# Mutating a minibinder against a cyanobacterial adhesin-like protein

A binder at this site has to satisfy exposed strand backbone, cover aromatic and aliphatic side chains, and accommodate several arginines, all on one surface. The target is a surface-adhesin protein E-like domain-containing protein from Cyanophyceae, and the binder is a 65-residue miniprotein. All structures and changes in binding described here are computed, and none is measured.

Target sequence: MLQRLYRIVPLPFITLILVSGLEPVSAEETLIDAQCQLYPPINVTANCSVASFIDPAKVEIYNDDRKFWRRVDYYRRGSDRNQITRSLLYENVDCIERKIATLRTIDYSRTGQYSQIKPLKFILPEQQTGAQKNIVSFVCNLQ

Starting binder: MENFFLYAVPEKKGKKFAKLLKKHPEFKAKIYKYSENVVAVRIISDLDYDEAERKLVELLKEAKK

Predicted starting complex, target first:
């Protein structure tokens, strides 16, 4: 019985809200930050060129540290096949000092992927970009 | 080849836009909360980039209604 179907839904789990069968499994990515530019014909809509997503269910918690993969999507016209369209960043946040480091990256283009391990270098709060501040705030406030 | 788009839209307009997209099988869309009264709509399409963009802009205008 422990091979239960409930693992696919779960209370997990997922809060079970049965509704027309639209219910997603938990583990849903959250949009953390996006770089958007107002789209001229309609000043109330912004076209976004890059966005960051984190799955909060996959954030690893180690005391005051958070380790997680962040997905960065680049919304670009596909004319250059070698340009990066997606990056995965493995990041470590220290929630006491609220500093962030990138430990690994995987960059994807239309022609392939490139992985890199980064030397440990924490970016202090006063040197963080707006996106990094949003990332730190998000992962440090997870319940 | 898939093309991806992300639009930040006032919440009411963004929800209407996402509903309109459901009627267009050439688009797959997901809605995310972005800020207090703004949502982000992420779209995936196999259409040519310029054709997809043109259709999406038209649907965005229609969602304003």
């Amino acid at each position: 019985m422990l091979q239960r179907l409930y693992r696919i839904v779960p209370l997990p789990f997922i809060t079970l809200i049965l509704v027309s069968g639209l219910e997603p499994v938990s583990a849903e990515e959250t949009l953390i930050d996006a770089q958007c530019q107002l789209y001229p014909p309609i000043n109330v809509t912004a076209n976004c060129s890059v966005a960051s997503f984190i799955d909060p269910a996959k954030v690893e918690i180690y005391n005051d540290d958070r380790k997680f993969w962040r997905r960065v999507d680049y919304y670009r016209r596909g004319s250059d096949r070698n340009q990066i369209t997606r990056s995965l960043l493995y990041e470590n946040v220290d929630c006491i000092e609220r500093k962030i480091a990138t430990l690994r990256t995987i960059d994807y283009s239309r022609t392939g992927q490139y992985s890199q391990i980064k030397p440990l270098k924490f970016i202090l709060p006063e040197q963080q970009t707006g996106a990094q501040k949003n990332i730190v705030s998000f992962v440090c406030n997870l319940q | 080849m898939e093309n991806f788009f992300l639009y930040a839209v006032p919440e009411k307009k963004g929800k209407k836009f996402a509903k309109l997209l459901k009627k267009h099988p050439e688009f797959k869309a997901k809605i995310y909360k972005y800020s207090e009264n703004v949502v982000a709509v992420r779209i995936i399409s196999d259409l040519d980039y310029d054709e997809a963009e043109r259709k999406l802009v038209e649907l965005l205008k229609e969602a304003k209604k």

In the starting model, the binder's first strand pairs with the target backbone at Ala46 and Cys48. Its second strand lies against target Leu31, Ala34 and Phe53, its third faces target Arg71, Asp73 and Arg86, and its second helix reaches target Arg77. Each candidate carries one binder mutation and is compared with the running best, initially this starting design.

## Leu6Ile

Summary for Leu6Ile and binding to the target: the predicted direction is downward. Binder Leu6, in the first strand, forms a backbone hydrogen bond with target Cys48 and rests its side chain against Cys48 and Tyr75. With isoleucine, no reliable binding arrangement emerges. The two residues are isomers, so shape is the likely issue, since isoleucine branches closer to the backbone. Leucine stays.

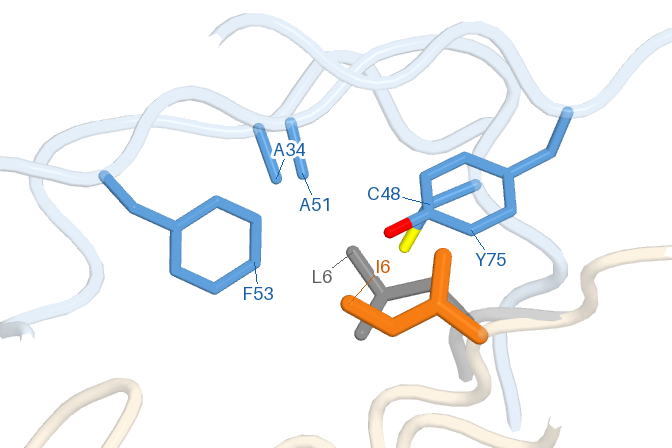
Leu6Ile near target Cys48 and Tyr75, with the old side chain in gray, the new one in orange and target residues in blue. Each close-up shows one of several predicted models, with close polar atoms joined by dashes; the text follows the consensus of the predictions, so the two can differ.

## Arg42His

The verdict on Arg42His is greatly improved predicted binding. Binder Arg42, in the third strand, makes a salt bridge with target Asp73 but sits close to the positive charges of Arg71 and Arg86. Histidine hydrogen-bonds to target Asp73 and Tyr75 and lays its ring against Phe53 and Tyr75. A mostly neutral ring plausibly relieves the repulsion while keeping a polar link.

Elsewhere, binder Phe4 gains contact with target Arg86, and binder Tyr34 loses its hydrogen bond to the backbone of target Ala34. This candidate becomes the running best.

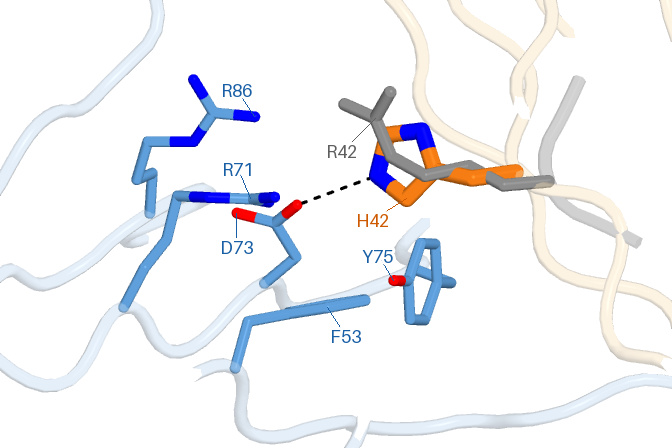
Arg42His among target Phe53, Arg71, Asp73, Tyr75 and Arg86.

## Glu2Val

In simulations of the complex, the Glu2Val variant is predicted to bind about as favorably as the running best. Binder Glu2, in the N-terminal loop, only grazes target Arg110, and valine does the same. The negative charge seems to contribute little from this distance. The mutation is not carried forward.

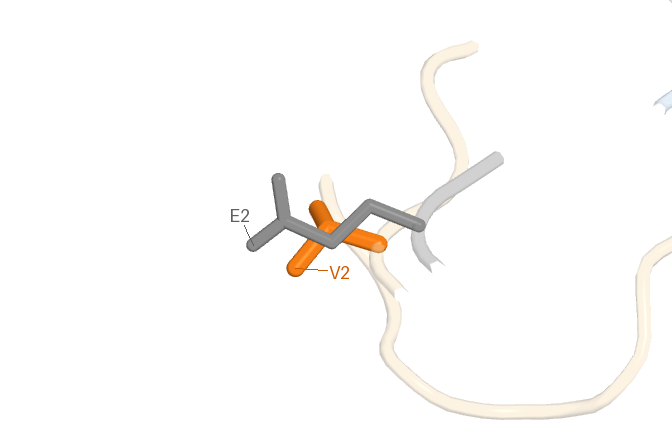
Glu2Val, with no target residue near enough to be drawn.

## Tyr32Lys

Summary for Tyr32Lys: predicted binding moves sharply downward. Binder Tyr32, in the second strand, lies against target Glu29, Leu31 and Phe53. The lysine variant cannot be placed on the target with any certainty. Although Glu29 offers an opposite charge, a flexible, charged chain is probably a poor substitute for a broad ring over leucine and phenylalanine. Tyrosine is retained.

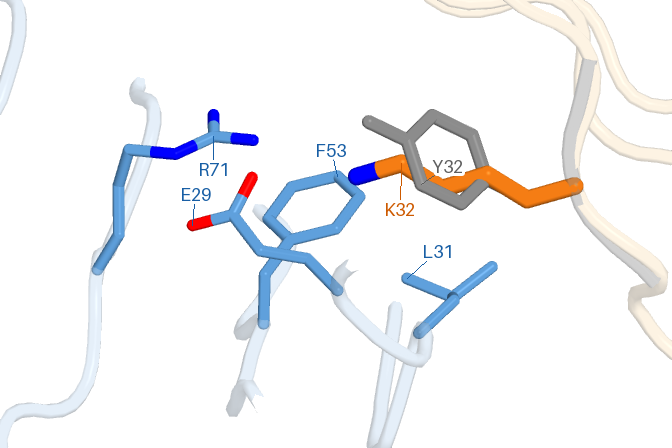
Tyr32Lys, with the variant overlaid on the earlier design's pose, beside target Glu29, Leu31, Phe53 and Arg71.

## Leu6Val

The verdict on Leu6Val is greatly reduced predicted binding. Leucine's contacts with target Cys48 and Tyr75 give way to a model with no dependable placement. Valine branches early, like isoleucine, and is also shorter, so it may fail to fill the space beside the paired strands. The running best is unchanged.

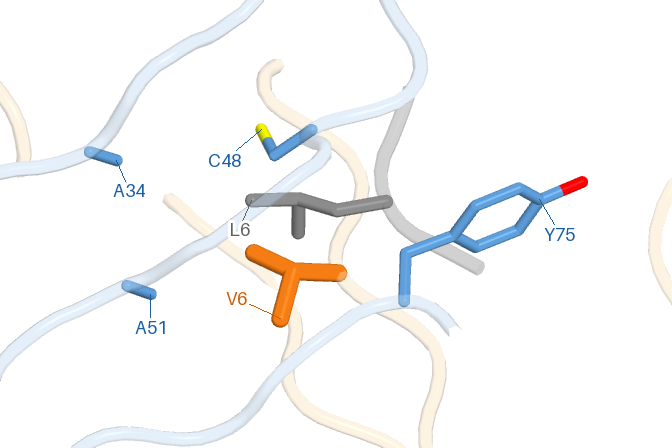
Leu6Val near target Ala34, Cys48, Ala51 and Tyr75.

## Tyr32Leu

In simulations, the Tyr32Leu variant is expected to bind far less favorably than the running best. Leucine keeps tyrosine's contacts with target Leu31 and Phe53 but no longer reaches Glu29. Taken with the lysine result, this suggests that hydrophobicity alone is insufficient and that tyrosine's length, flat ring or hydroxyl matters. Tyr32 stays.

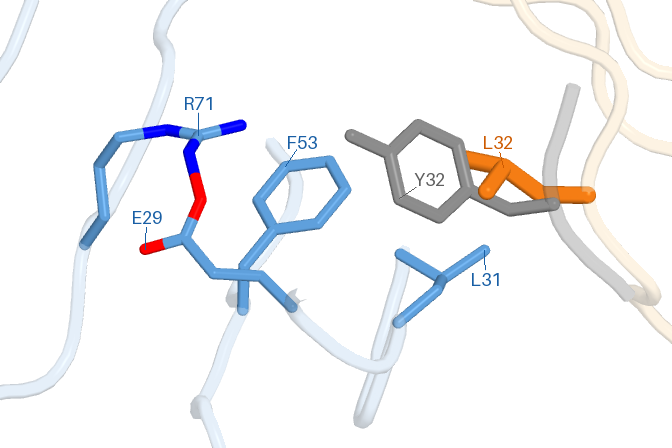
Tyr32Leu beside target Glu29, Leu31, Phe53 and Arg71.

## Leu6Phe

Summary for Leu6Phe: the computed direction of binding is steeply downward. Where leucine fits against target Cys48 and Tyr75, phenylalanine leaves the binder without a trustworthy pose. A larger, rigid ring may crowd this space and disturb the adjoining backbone hydrogen bond. The mutation is dropped.

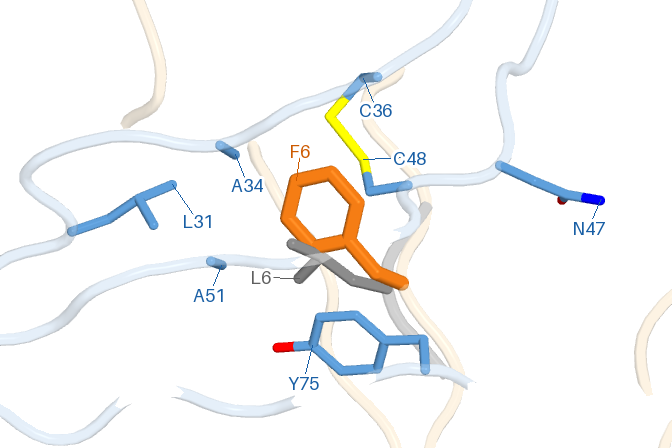
Leu6Phe, with the variant overlaid on the earlier design's pose, near target Leu31, Ala34, Cys36, Cys48 and Tyr75.

## Glu53Lys

The verdict on Glu53Lys is much weaker predicted binding. Binder Glu53, in the second helix, makes only glancing contact with target Arg77, yet the lysine variant has no well-defined position on the target. Reversing the charge beside an arginine could be costly, though so slight a contact hardly explains the size of the loss. Glutamate is kept.

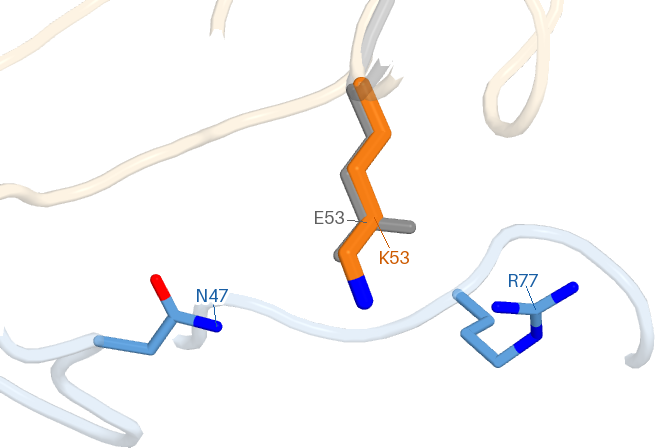
Glu53Lys, with the variant overlaid on the earlier design's pose, near target Asn47 and Arg77.

## Glu53Leu

In simulations, the Glu53Leu variant is predicted to bind much less favorably than the running best. Leucine replaces glutamate's marginal approach to target Arg77 with no lasting contact, and the binder settles differently. Binder Asn3 loses its hydrogen bond to target Arg110, while binder Tyr34 and His42 lose contact with target Cys36 and Phe53, respectively.

Since a neutral replacement also fares badly, repulsion cannot be the whole story at this position. The glutamate itself may help orient the binder, and it stays.

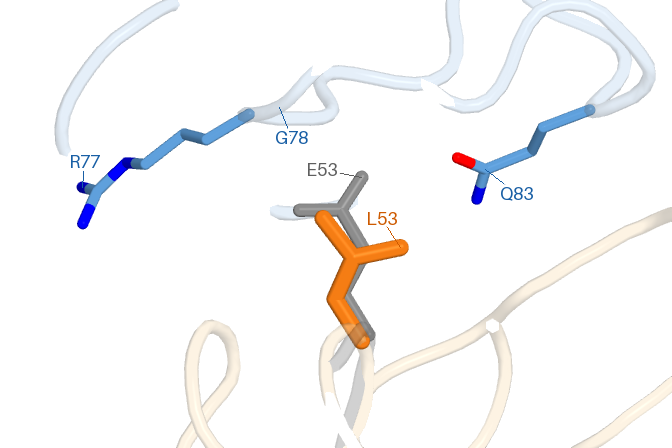
Leu53 of the Glu53Leu variant, with the old binder overlaid on the new pose, near target Arg77, Gly78 and Gln83.

## Leu6Glu

Summary for Leu6Glu: predicted binding goes strongly downward. No credible complex replaces the one in which leucine meets target Cys48 and Tyr75. Burying a carboxylate in these largely nonpolar surroundings would be expensive. Together with isoleucine, valine and phenylalanine, this points to a site that selects for both leucine's shape and its hydrophobicity. Leu6 remains.

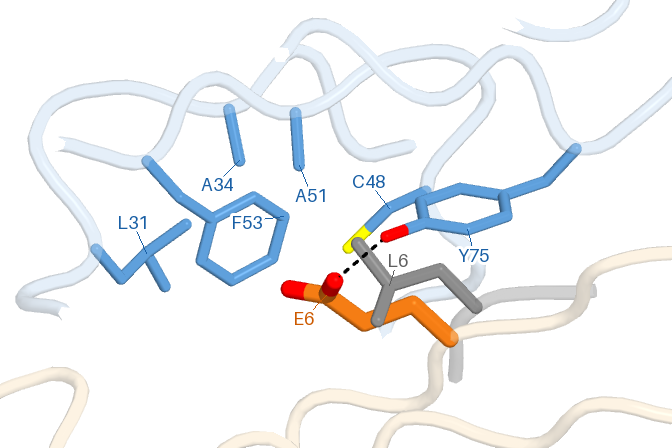
Leu6Glu near target Leu31, Ala34, Cys48, Phe53 and Tyr75.

## Val57Ile

The verdict on Val57Ile is improved predicted binding. Binder Val57, in the second helix, has no persistent contact with the target, whereas isoleucine reaches target Tyr39 and Ile42. The extra carbon appears to close a gap to this hydrophobic loop.

Binder Tyr7 also gains contact with target Tyr39, binder Glu53 hydrogen-bonds to that same tyrosine, and binder Lys13 hydrogen-bonds to the backbone of target Asn43. These gains seem to outweigh the contacts lost between binder Tyr34 and target Ala34 and between binder His42 and target Phe53. The candidate becomes the running best, carrying His42 and Ile57.

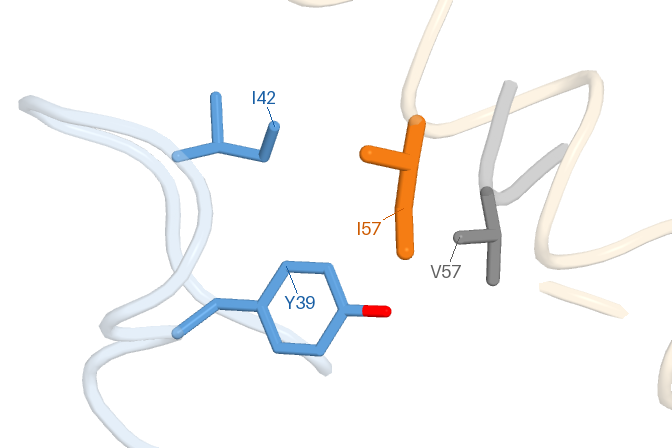
Val57Ile beside target Tyr39 and Ile42.

## Val38Glu

In simulations, the Val38Glu variant is expected to bind about as well as the running best. Neither valine nor glutamate at this third-strand position engages the target consistently, which probably explains why the new charge is tolerated. The hydrogen bond from binder Lys13 to target Asn43 disappears without evident cost. Valine is retained.

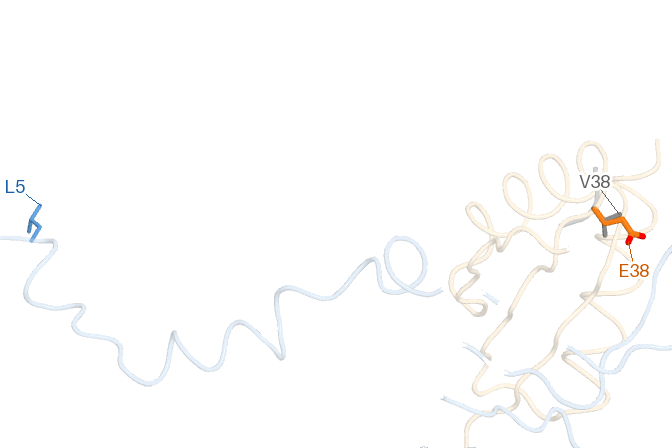
Val38Glu with target Leu5.

## Asp50Ser

Summary for Asp50Ser: the modelled direction of binding is downward. Binder Asp50, in the second helix, forms a salt bridge with target Arg77, while the shorter, neutral serine finds no stable partner. Binder His42 regains target Phe53, and binder Lys13 loses its bond to target Asn43. The missing ion pair is the simplest explanation for the decline. Aspartate stays.

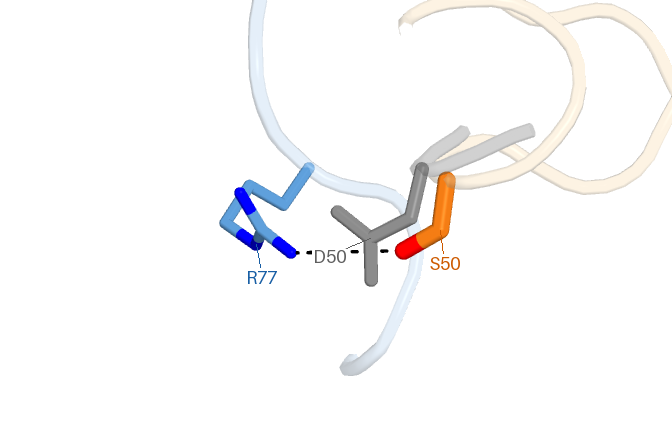
Asp50Ser beside target Arg77.

## Tyr49Asp

The verdict on Tyr49Asp is a large drop in predicted binding. Binder Tyr49, in the second helix, rests against target Arg76 and Arg77. Aspartate instead forms a salt bridge with target Arg110, and the binder changes position. Binder Tyr7 and Glu53 lose their links to target Tyr39, and binder Lys13 loses its bond to target Asn43.

Arginine offers a flat surface as well as a charge, and an aromatic ring seems the better partner here. The new ion pair apparently cannot make up for the displaced interface, so tyrosine is kept.

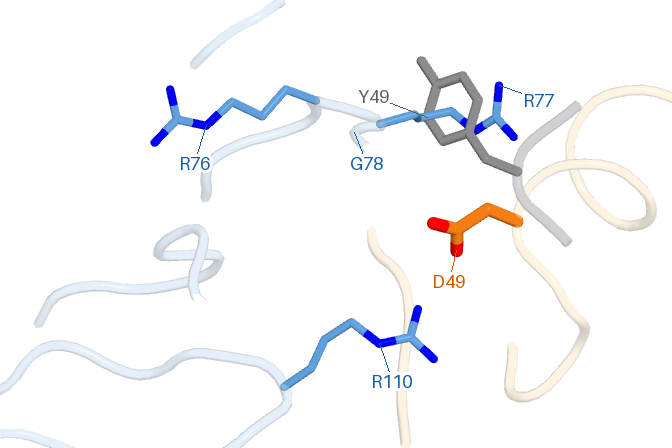
Tyr49Asp near target Arg76, Arg77 and Arg110.

## Phe4Arg

In simulations, the Phe4Arg variant is predicted to bind more favorably than the running best. Binder Phe4, in the first strand, contacts target Tyr75 and Arg86. Arginine keeps the Tyr75 contact and adds a hydrogen bond to the backbone of target Thr85, although it brings a positive charge near Arg86. Binder Tyr34 recovers target Ala34, while binder Tyr49 loses target Arg76 and binder Glu53 loses a salt bridge it makes with target Arg77 in the running best.

The new hydrogen bond plausibly outweighs the repulsion, perhaps more easily here than at binder position 42, where arginine faces both Arg71 and Arg86. This candidate becomes the running best.

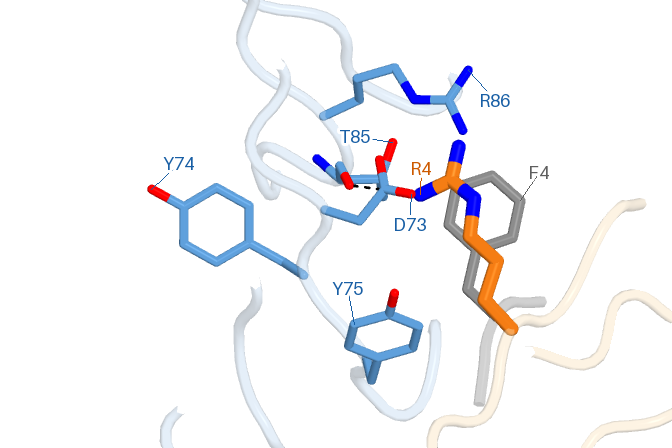
Phe4Arg near target Asp73, Tyr75, Thr85 and Arg86.

## Lys30Met

Summary for Lys30Met: predicted binding shows essentially no change. In the running best, this second-strand lysine holds no sustained contact with the target, and neither does methionine. Binder Tyr49 regains target Arg76, with no clear benefit. The mutation is not adopted.

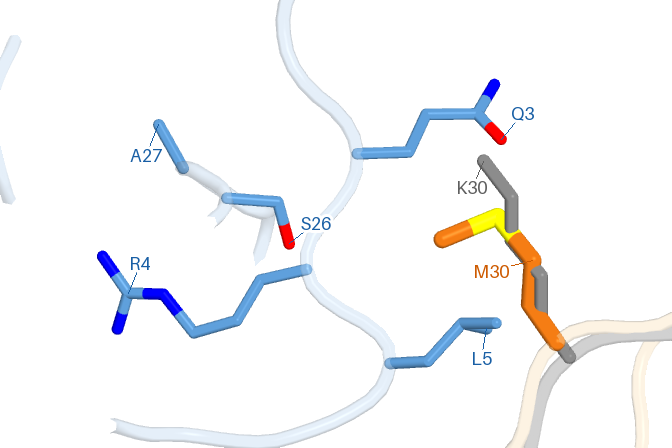
Lys30Met near target Gln3, Arg4, Leu5, Ser26 and Ala27.

## What this target wants from a binder

The best design overall combines Phe4Arg, Arg42His and Val57Ile. It is predicted to bind far better than the starting design, and its interface is modelled with confidence.

Final binder: MENRFLYAVPEKKGKKFAKLLKKHPEFKAKIYKYSENVVAVHIISDLDYDEAERKLIELLKEAKK

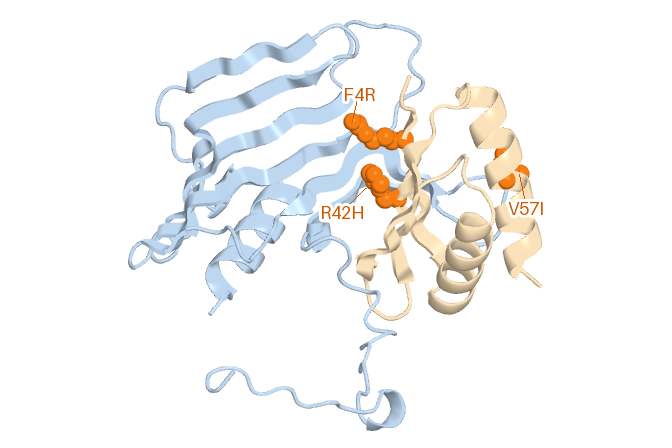
The final complex, with the target in pale blue, the binder in pale orange and the side chains that differ from the start as orange spheres.

The predictions favor a first strand that pairs through binder Leu6 and Ala8 with target Cys48 and Ala46. Position 6 does best as leucine, ahead of the β-branched, aromatic and acidic alternatives tried. Binder position 32 favors tyrosine over target Leu31 and Phe53, and neither leucine nor lysine replaces it.

Around target Tyr75, the models favor histidine at binder position 42, touching and hydrogen-bonding to that tyrosine, and arginine at position 4, reaching the Thr85 backbone. Positive charge is best avoided between target Arg71 and Arg86, but appears acceptable near Arg86 when it brings a backbone hydrogen bond.

On the second helix, the predictions favor aromatic Tyr49 and acidic Asp50 against target Arg77, Glu53 hydrogen-bonded to target Tyr39, and hydrophobic Ile57 against target Tyr39, Pro41 and Ile42. The substitutions tried at binder positions 2, 30 and 38 make little computed difference. The changes the predictions disfavor are reshaping Leu6, removing the rings at positions 32 and 49, and giving up the carboxylates at positions 50 and 53.